The target is an alkaline shock protein-related protein from Deinococcus. Its binding site is a largely helical surface bordered by loops, and the binder is a nanobody.

Target sequence: MATPEVDISKSVLLDIAATTLEGIEGTEIAAAPLKMGEVIRNQPGSRRPRALRVTREGQDVTVDLGLNVDYGRNLLAVSQQAQRAVRENIELMTGLKVRAVNVAVQGVCLPRGQAS

Starting nanobody: QVQLVESGGGVVQPGRSLRLSCAASGFTSSIYVIGWYRQAPGKQRELVARISIKYGIINYADSVKGRFTISRDNSKNTMYLQMNSLKPEDTAVYYCAAVEWRGGILPDRHWGQGTQVTVSS

Every structure and outcome here is computed rather than measured. Residues are numbered sequentially along each chain, without an antibody numbering scheme. All mutations are in the binder, and each variant is built on and compared with the incumbent, the best design so far.

## Variant 1

Q: What do Tyr55→Met, Trp101→Asn and Ile105→Asn do?

A: Predicted affinity falls sharply. In the starting binder, Tyr55 in CDR2 covers target Val12 and Ile16. In CDR3, Trp101 rests on target Ile16, Thr19, Thr20 and Met93, and Ile105 on target Ile24, Gln81 and Ala85. The variant has no reliable pose, though lost hydrophobic surface is a plausible cause.

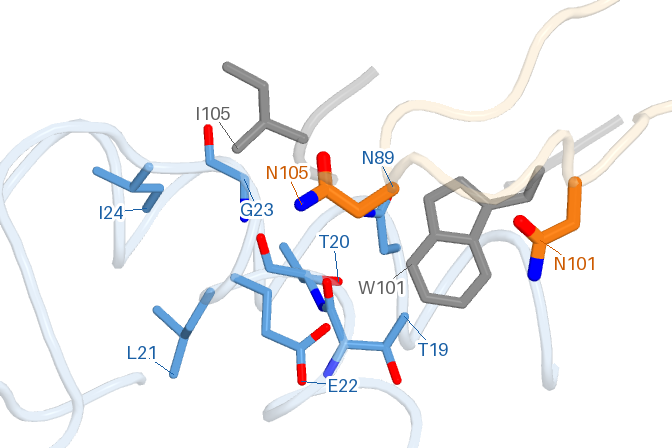
Ile105→Asn and Trp101→Asn overlaid on the incumbent's pose near target Thr19, Thr20 and Ile24, with old side chains gray, new ones orange and target residues blue. Each close-up shows one of several predicted models, with close polar atoms joined by dashes; the description keeps to bonds found in a majority of the models.

## Variant 2

Q: How does Asn59→Thr fare alone?

A: Predicted affinity falls. This CDR2 asparagine only grazes target Thr94, and the variant cannot be placed with confidence, so the contacts leave the loss unexplained.

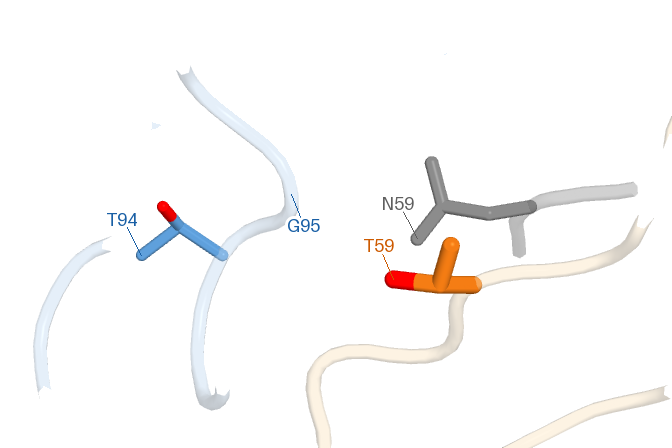
Asn59→Thr beside target Thr94 and Gly95.

## Variant 3

Q: What about Tyr32→Trp, Tyr55→Glu and Trp101→Val?

A: There is a large fall in predicted affinity, and the binding mode is uncertain. The mutations enlarge a CDR1 residue lying against target Met93, put a charge beside nonpolar target Val12 and Ile16, and remove CDR3's broad indole ring. Any could contribute.

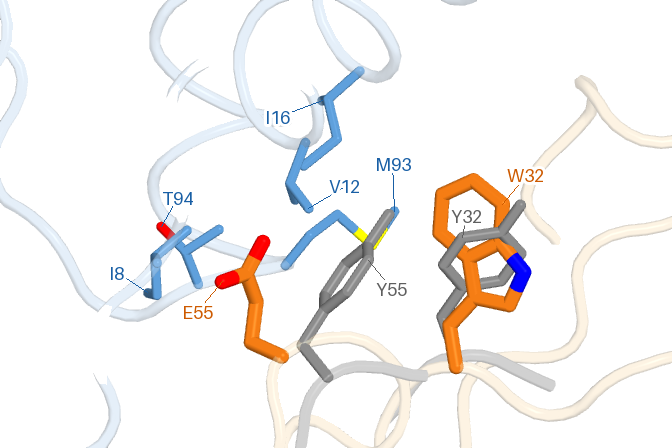
Tyr55→Glu and Tyr32→Trp on the incumbent's pose, near target Val12, Ile16 and Met93.

## Variant 4

Q: What follows from Tyr55→Phe, Trp101→Phe and Ile105→Gly?

A: Predicted affinity falls, leaving the starting design as incumbent. Binder positions 55 and 101 stay aromatic but lose their hydrogen-bonding groups, while 105 loses its side chain. Without a dependable pose, their effects remain unclear.

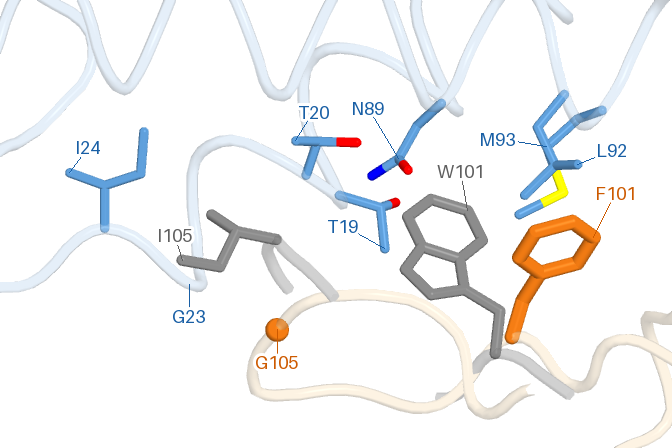
Ile105→Gly and Trp101→Phe on the incumbent's pose, near target Thr20, Ile24 and Met93.

## Variant 5

Q: What does Tyr32→Ile change?

A: Predicted affinity rises, making this the incumbent. Isoleucine still meets target Met93, but the binder shifts. Its Val33 now reaches target Leu92, Ser52 meets target Met93, and Lys54 forms a salt bridge with target Asp15. These gains apparently outweigh losing Arg50's hydrogen bond to the target Met93 backbone and Trp101's contacts with target Ile16 and Thr19.

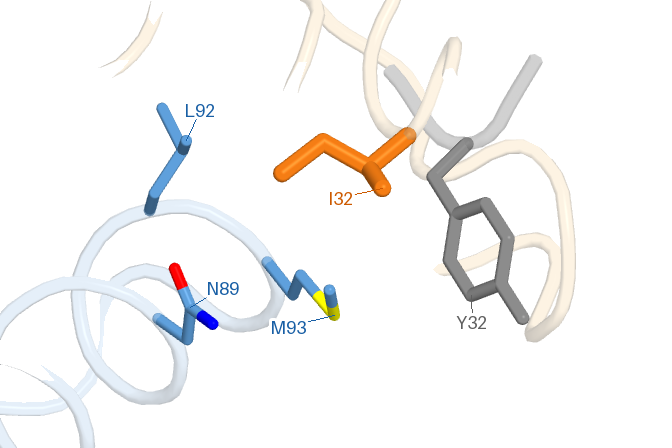
Tyr32→Ile beside target Asn89, Leu92 and Met93.

## Variant 6

Q: What if Asn59→Thr comes with Arg109→Pro?

A: Predicted affinity rises, and both carry forward. Binder position 59 trades a hydrogen bond to the target Thr94 backbone for glancing contact, while 109 loses its faint touch on target Leu92. Neither explains the gain. Proline may stiffen CDR3, but its effect is not isolated.

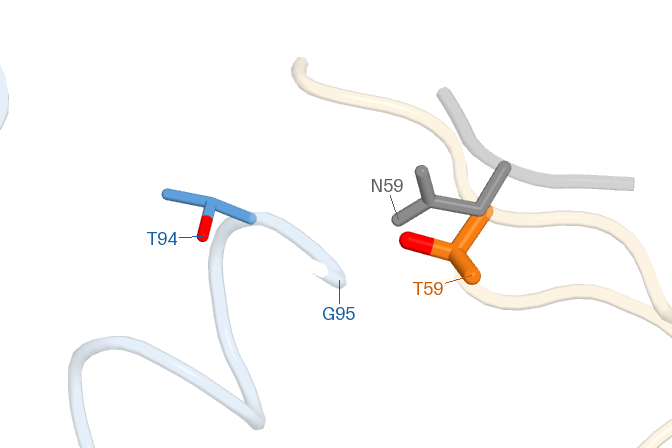
Asn59→Thr next to target Thr94 and Gly95.

## Variant 7

Q: How do Ile32→Leu, Arg50→Lys and Gly56→Lys compare with the incumbent?

A: Together they lower predicted affinity. Binder positions 32 and 50 both stop packing against target Leu92, although Lys50 keeps a hydrogen bond to its backbone. Binder Lys56 finds no lasting partner. Thinner coverage of that target leucine may matter.

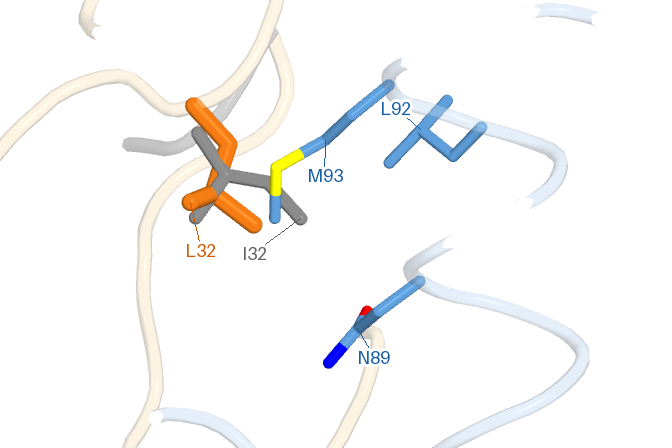
Ile32→Leu near target Asn89, Leu92 and Met93.

## Variant 8

Q: And Ile32→Leu with Lys54→Pro and Thr59→Asn?

A: Predicted affinity falls steeply, with no trustworthy pose. Proline cannot keep the lysine's salt bridge to target Asp15 and may distort CDR2. That makes it a likely suspect, though the other two mutations may share the blame.

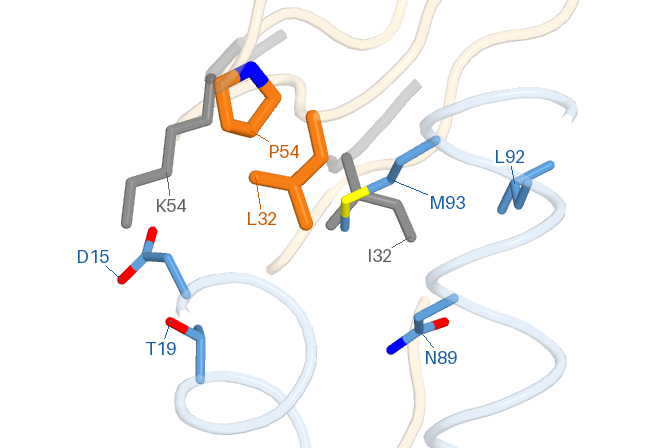
Ile32→Leu and Lys54→Pro on the incumbent's pose, near target Asp15, Leu92 and Met93.

## Variant 9

Q: What does Arg50→Leu do alone?

A: It brings a large fall in predicted affinity. This CDR2 arginine lies against target Leu92 and hydrogen-bonds to its backbone. Leucine's side chain cannot make that bond, and it meets target Met93 in a different pose. The arginine probably helps hold the binder in register.

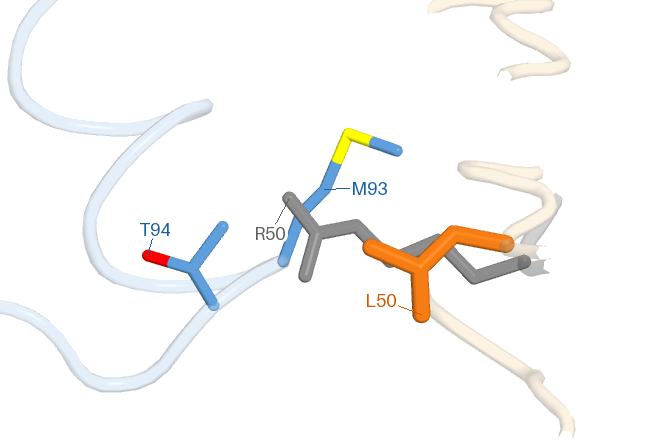
Arg50→Leu near target Met93 and Thr94, with the old binder overlaid on the new pose.

## Variant 10

Q: What comes of Thr59→Phe and Gly104→Glu?

A: Predicted affinity drops far below the incumbent's. Binder Phe59 gains packing against target Gly95, but position 104 loses its backbone hydrogen bond to target Gln81 and makes no steady replacement. Glycine may allow a CDR3 turn that glutamate disfavors.

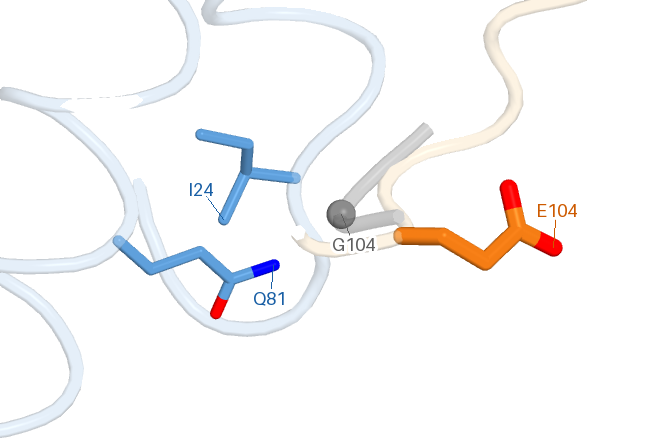
Gly104→Glu near target Ile24 and Gln81.

## Variant 11

Q: How about Arg50→Val with Lys54→Arg?

A: Predicted affinity falls heavily, and the binder docks differently. Its Val50 touches target Met93, giving up the bond to the target Leu92 backbone, while Arg54 pairs with target Glu88 instead of Asp15. As in variant 9, removing Arg50 accompanies a changed pose.

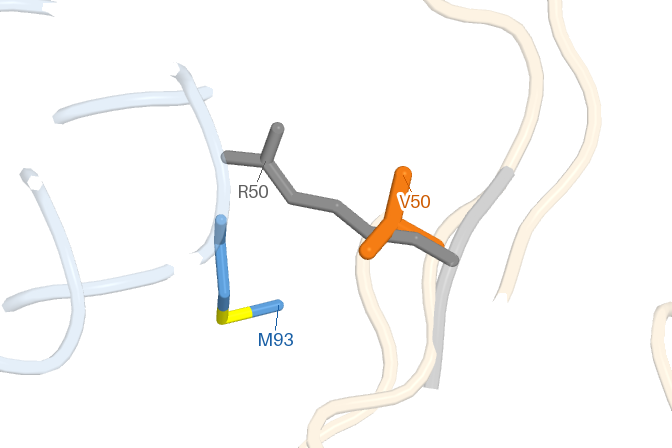
Arg50→Val beside target Met93, with the old binder overlaid on the new pose.

## Variant 12

Q: What happens with Val33→Phe, Ile57→Phe and Trp101→Leu?

A: The fall in predicted affinity is large, and no clear pose emerges. Binder Val33 fits against target Leu92 and Met93, and Ile57 against target Ile8 and Thr94, where rings might crowd. Leucine may also cover target Thr20 and Asn89 less well than tryptophan.

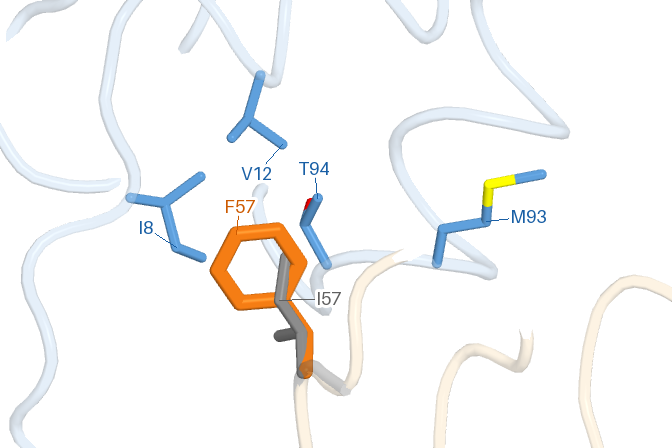
Ile57→Phe on the incumbent's pose, near target Ile8, Val12 and Thr94.

## Variant 13

Q: Where do Ile32→Leu, Thr59→Val and Val99→Leu lead?

A: Predicted affinity rises, and all three enter the incumbent. Locally, little changes: Leu32 keeps target Met93 but loses target Leu92, Val59 skims target Thr94 and Gly95, and Leu99 stays on target Leu92. The benefit may lie along CDR3, where Trp101 adds target Ile24, Ile105 meets target Arg84, and Gly103's backbone hydrogen-bonds to target Gln81.

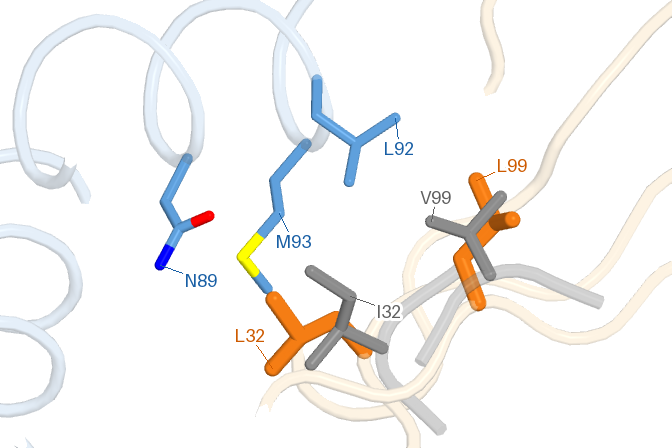
Ile32→Leu and Val99→Leu around target Asn89, Leu92 and Met93.

## Variant 14

Q: What is the effect of Lys54→Tyr and Pro107→Ala?

A: Predicted affinity plunges, leaving the pose uncertain. Tyrosine lacks the positive charge that pairs with target Asp15. Alanine removes a ring that rests on target Leu92 and constrains CDR3. Either loss could be responsible.

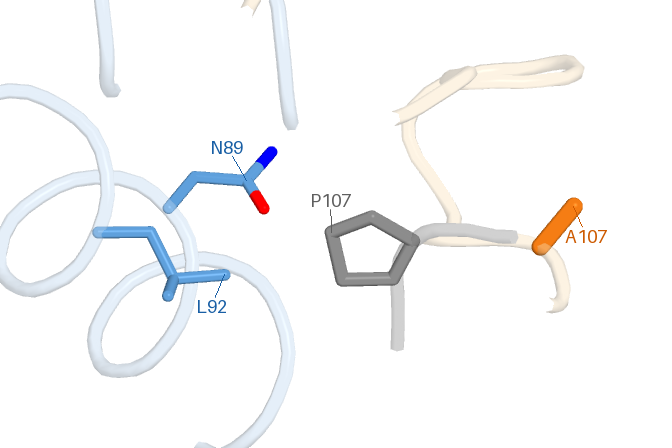
Pro107→Ala beside target Asn89 and Leu92.

## Variant 15

Q: How does CDR2 respond to Arg50→His, Ser52→Ile and Ile57→Tyr?

A: Predicted affinity falls a long way, without a convincing pose. Histidine is probably too short for arginine's hydrogen bonds to the backbone of target Glu91 and Leu92. The other mutations add bulk against target Met93, Ile8 and Thr94, where space may be limited.

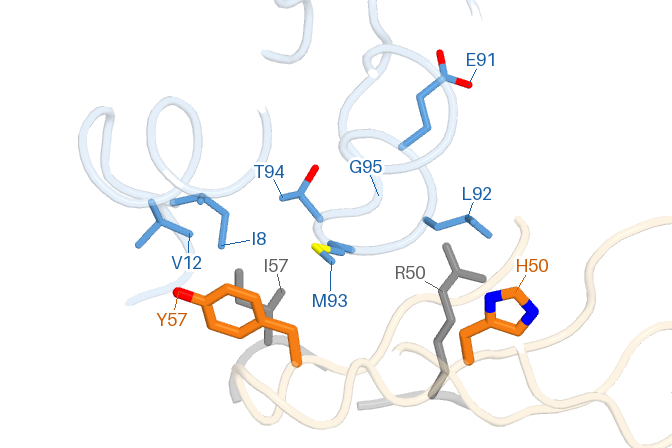
Ile57→Tyr and Arg50→His near target Ile8, Glu91, Leu92 and Thr94.

## Variant 16

Q: What do Ser52→Asp, Trp101→Tyr and Gly103→Asp bring?

A: They sharply lower predicted affinity, and the binder has no settled placement. One aspartate puts a charge by nonpolar target Met93, and the other may disturb the backbone bond to target Gln81. Tyrosine also offers less surface to target Thr20, Gly23, Ile24 and Asn89.

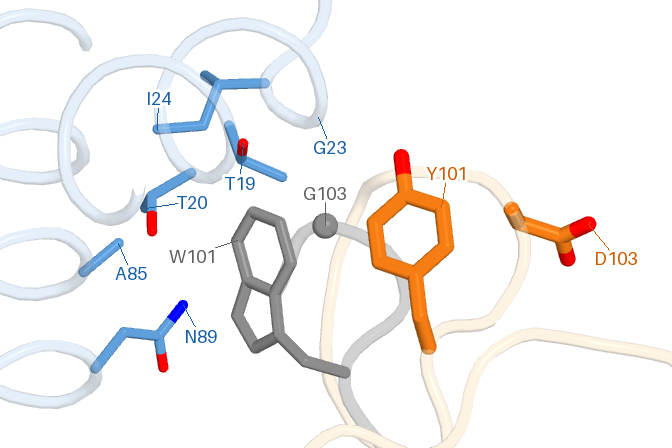
Trp101→Tyr and Gly103→Asp on the incumbent's pose, near target Thr20, Gly23, Ile24 and Asn89.

## Variant 17

Q: What about Leu32→Tyr, Leu99→Val and Ile105→Gly?

A: Predicted affinity rises, and this becomes the incumbent. Binder Tyr32 hydrogen-bonds to target Asn89 and spans target Leu92 and Met93, while Val99 stays on target Leu92. Gly105 trades packing against target Arg84 for backbone hydrogen bonds to target Gly23 and Asn89, perhaps because glycine lets the loop approach closely.

Elsewhere, binder Val59 settles onto target Thr94 and Gly95, Trp101 exchanges target Gly23 and Ile24 for Thr19, and Val33 leaves target Met93. Since replacing Tyr32 helps in variant 5, its value seems to depend on its surroundings.

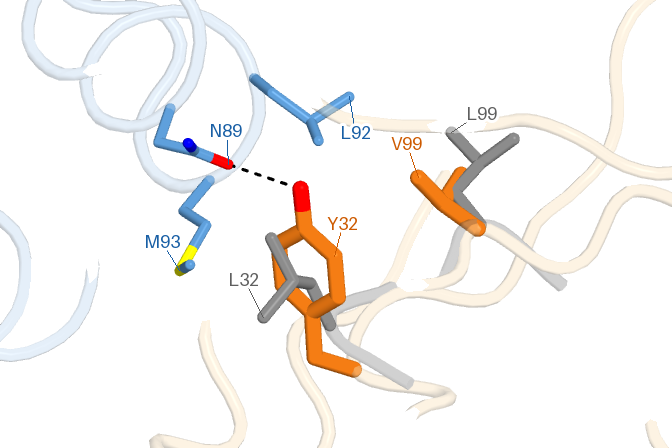
Leu32→Tyr and Leu99→Val beside target Asn89, Leu92 and Met93.

## Variant 18

Q: How do Tyr55→Arg, Gly104→His and Gly105→Leu fare?

A: Predicted affinity falls greatly, with no reliable pose. Binder Tyr55 covers target Val12, Ile16 and Met93 while hydrogen-bonding to target Asp15, a fit arginine may not reproduce. Both glycines bond to the target Gly23 backbone, and bulky replacements could obstruct that approach.

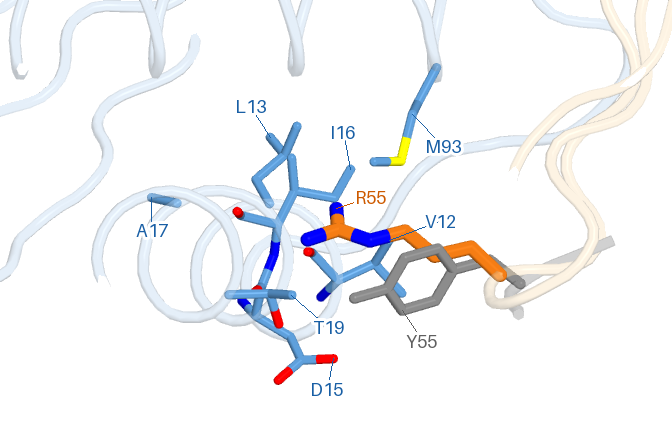
Tyr55→Arg on the incumbent's pose, near target Val12, Asp15, Ile16 and Met93.

## What the target wants

Variant 17 is the best overall, with predicted affinity far above the start and a confidently modelled interface. Its net mutations are Asn59→Val, Ile105→Gly and Arg109→Pro.

Final nanobody: QVQLVESGGGVVQPGRSLRLSCAASGFTSSIYVIGWYRQAPGKQRELVARISIKYGIIVYADSVKGRFTISRDNSKNTMYLQMNSLKPEDTAVYYCAAVEWRGGGLPDPHWGQGTQVTVSS

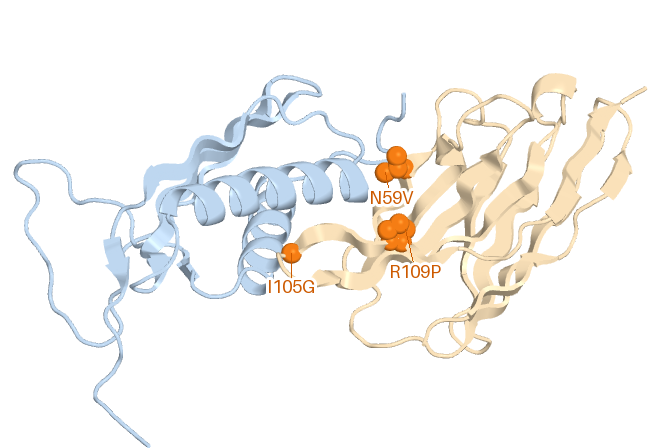
The final complex, with the target pale blue, the binder pale orange and side chains that differ from the start as orange spheres.

The predictions favor surrounding target Leu92 and Met93 with binder Tyr32 and the compact Val33, Ser52, Val99 and Pro107. Binder Arg50, a long hydrogen-bond donor reaching the target backbone, has the clearest individual support. Along the helix carrying target Asp15, the favored binder offers a positive Lys54 and the broad rings of Tyr55 and Trp101. Its branched Ile57 and Val59 suit target Thr94, while glycines at 104 and 105 bring its backbone to target Gly23.

The predictions argue against replacing binder Arg50, removing the charge at 54, shrinking Trp101, placing rings at 57, or adding bulk at 104. Apart from Arg50, these cautions rest on combined mutations, so each is less certain alone.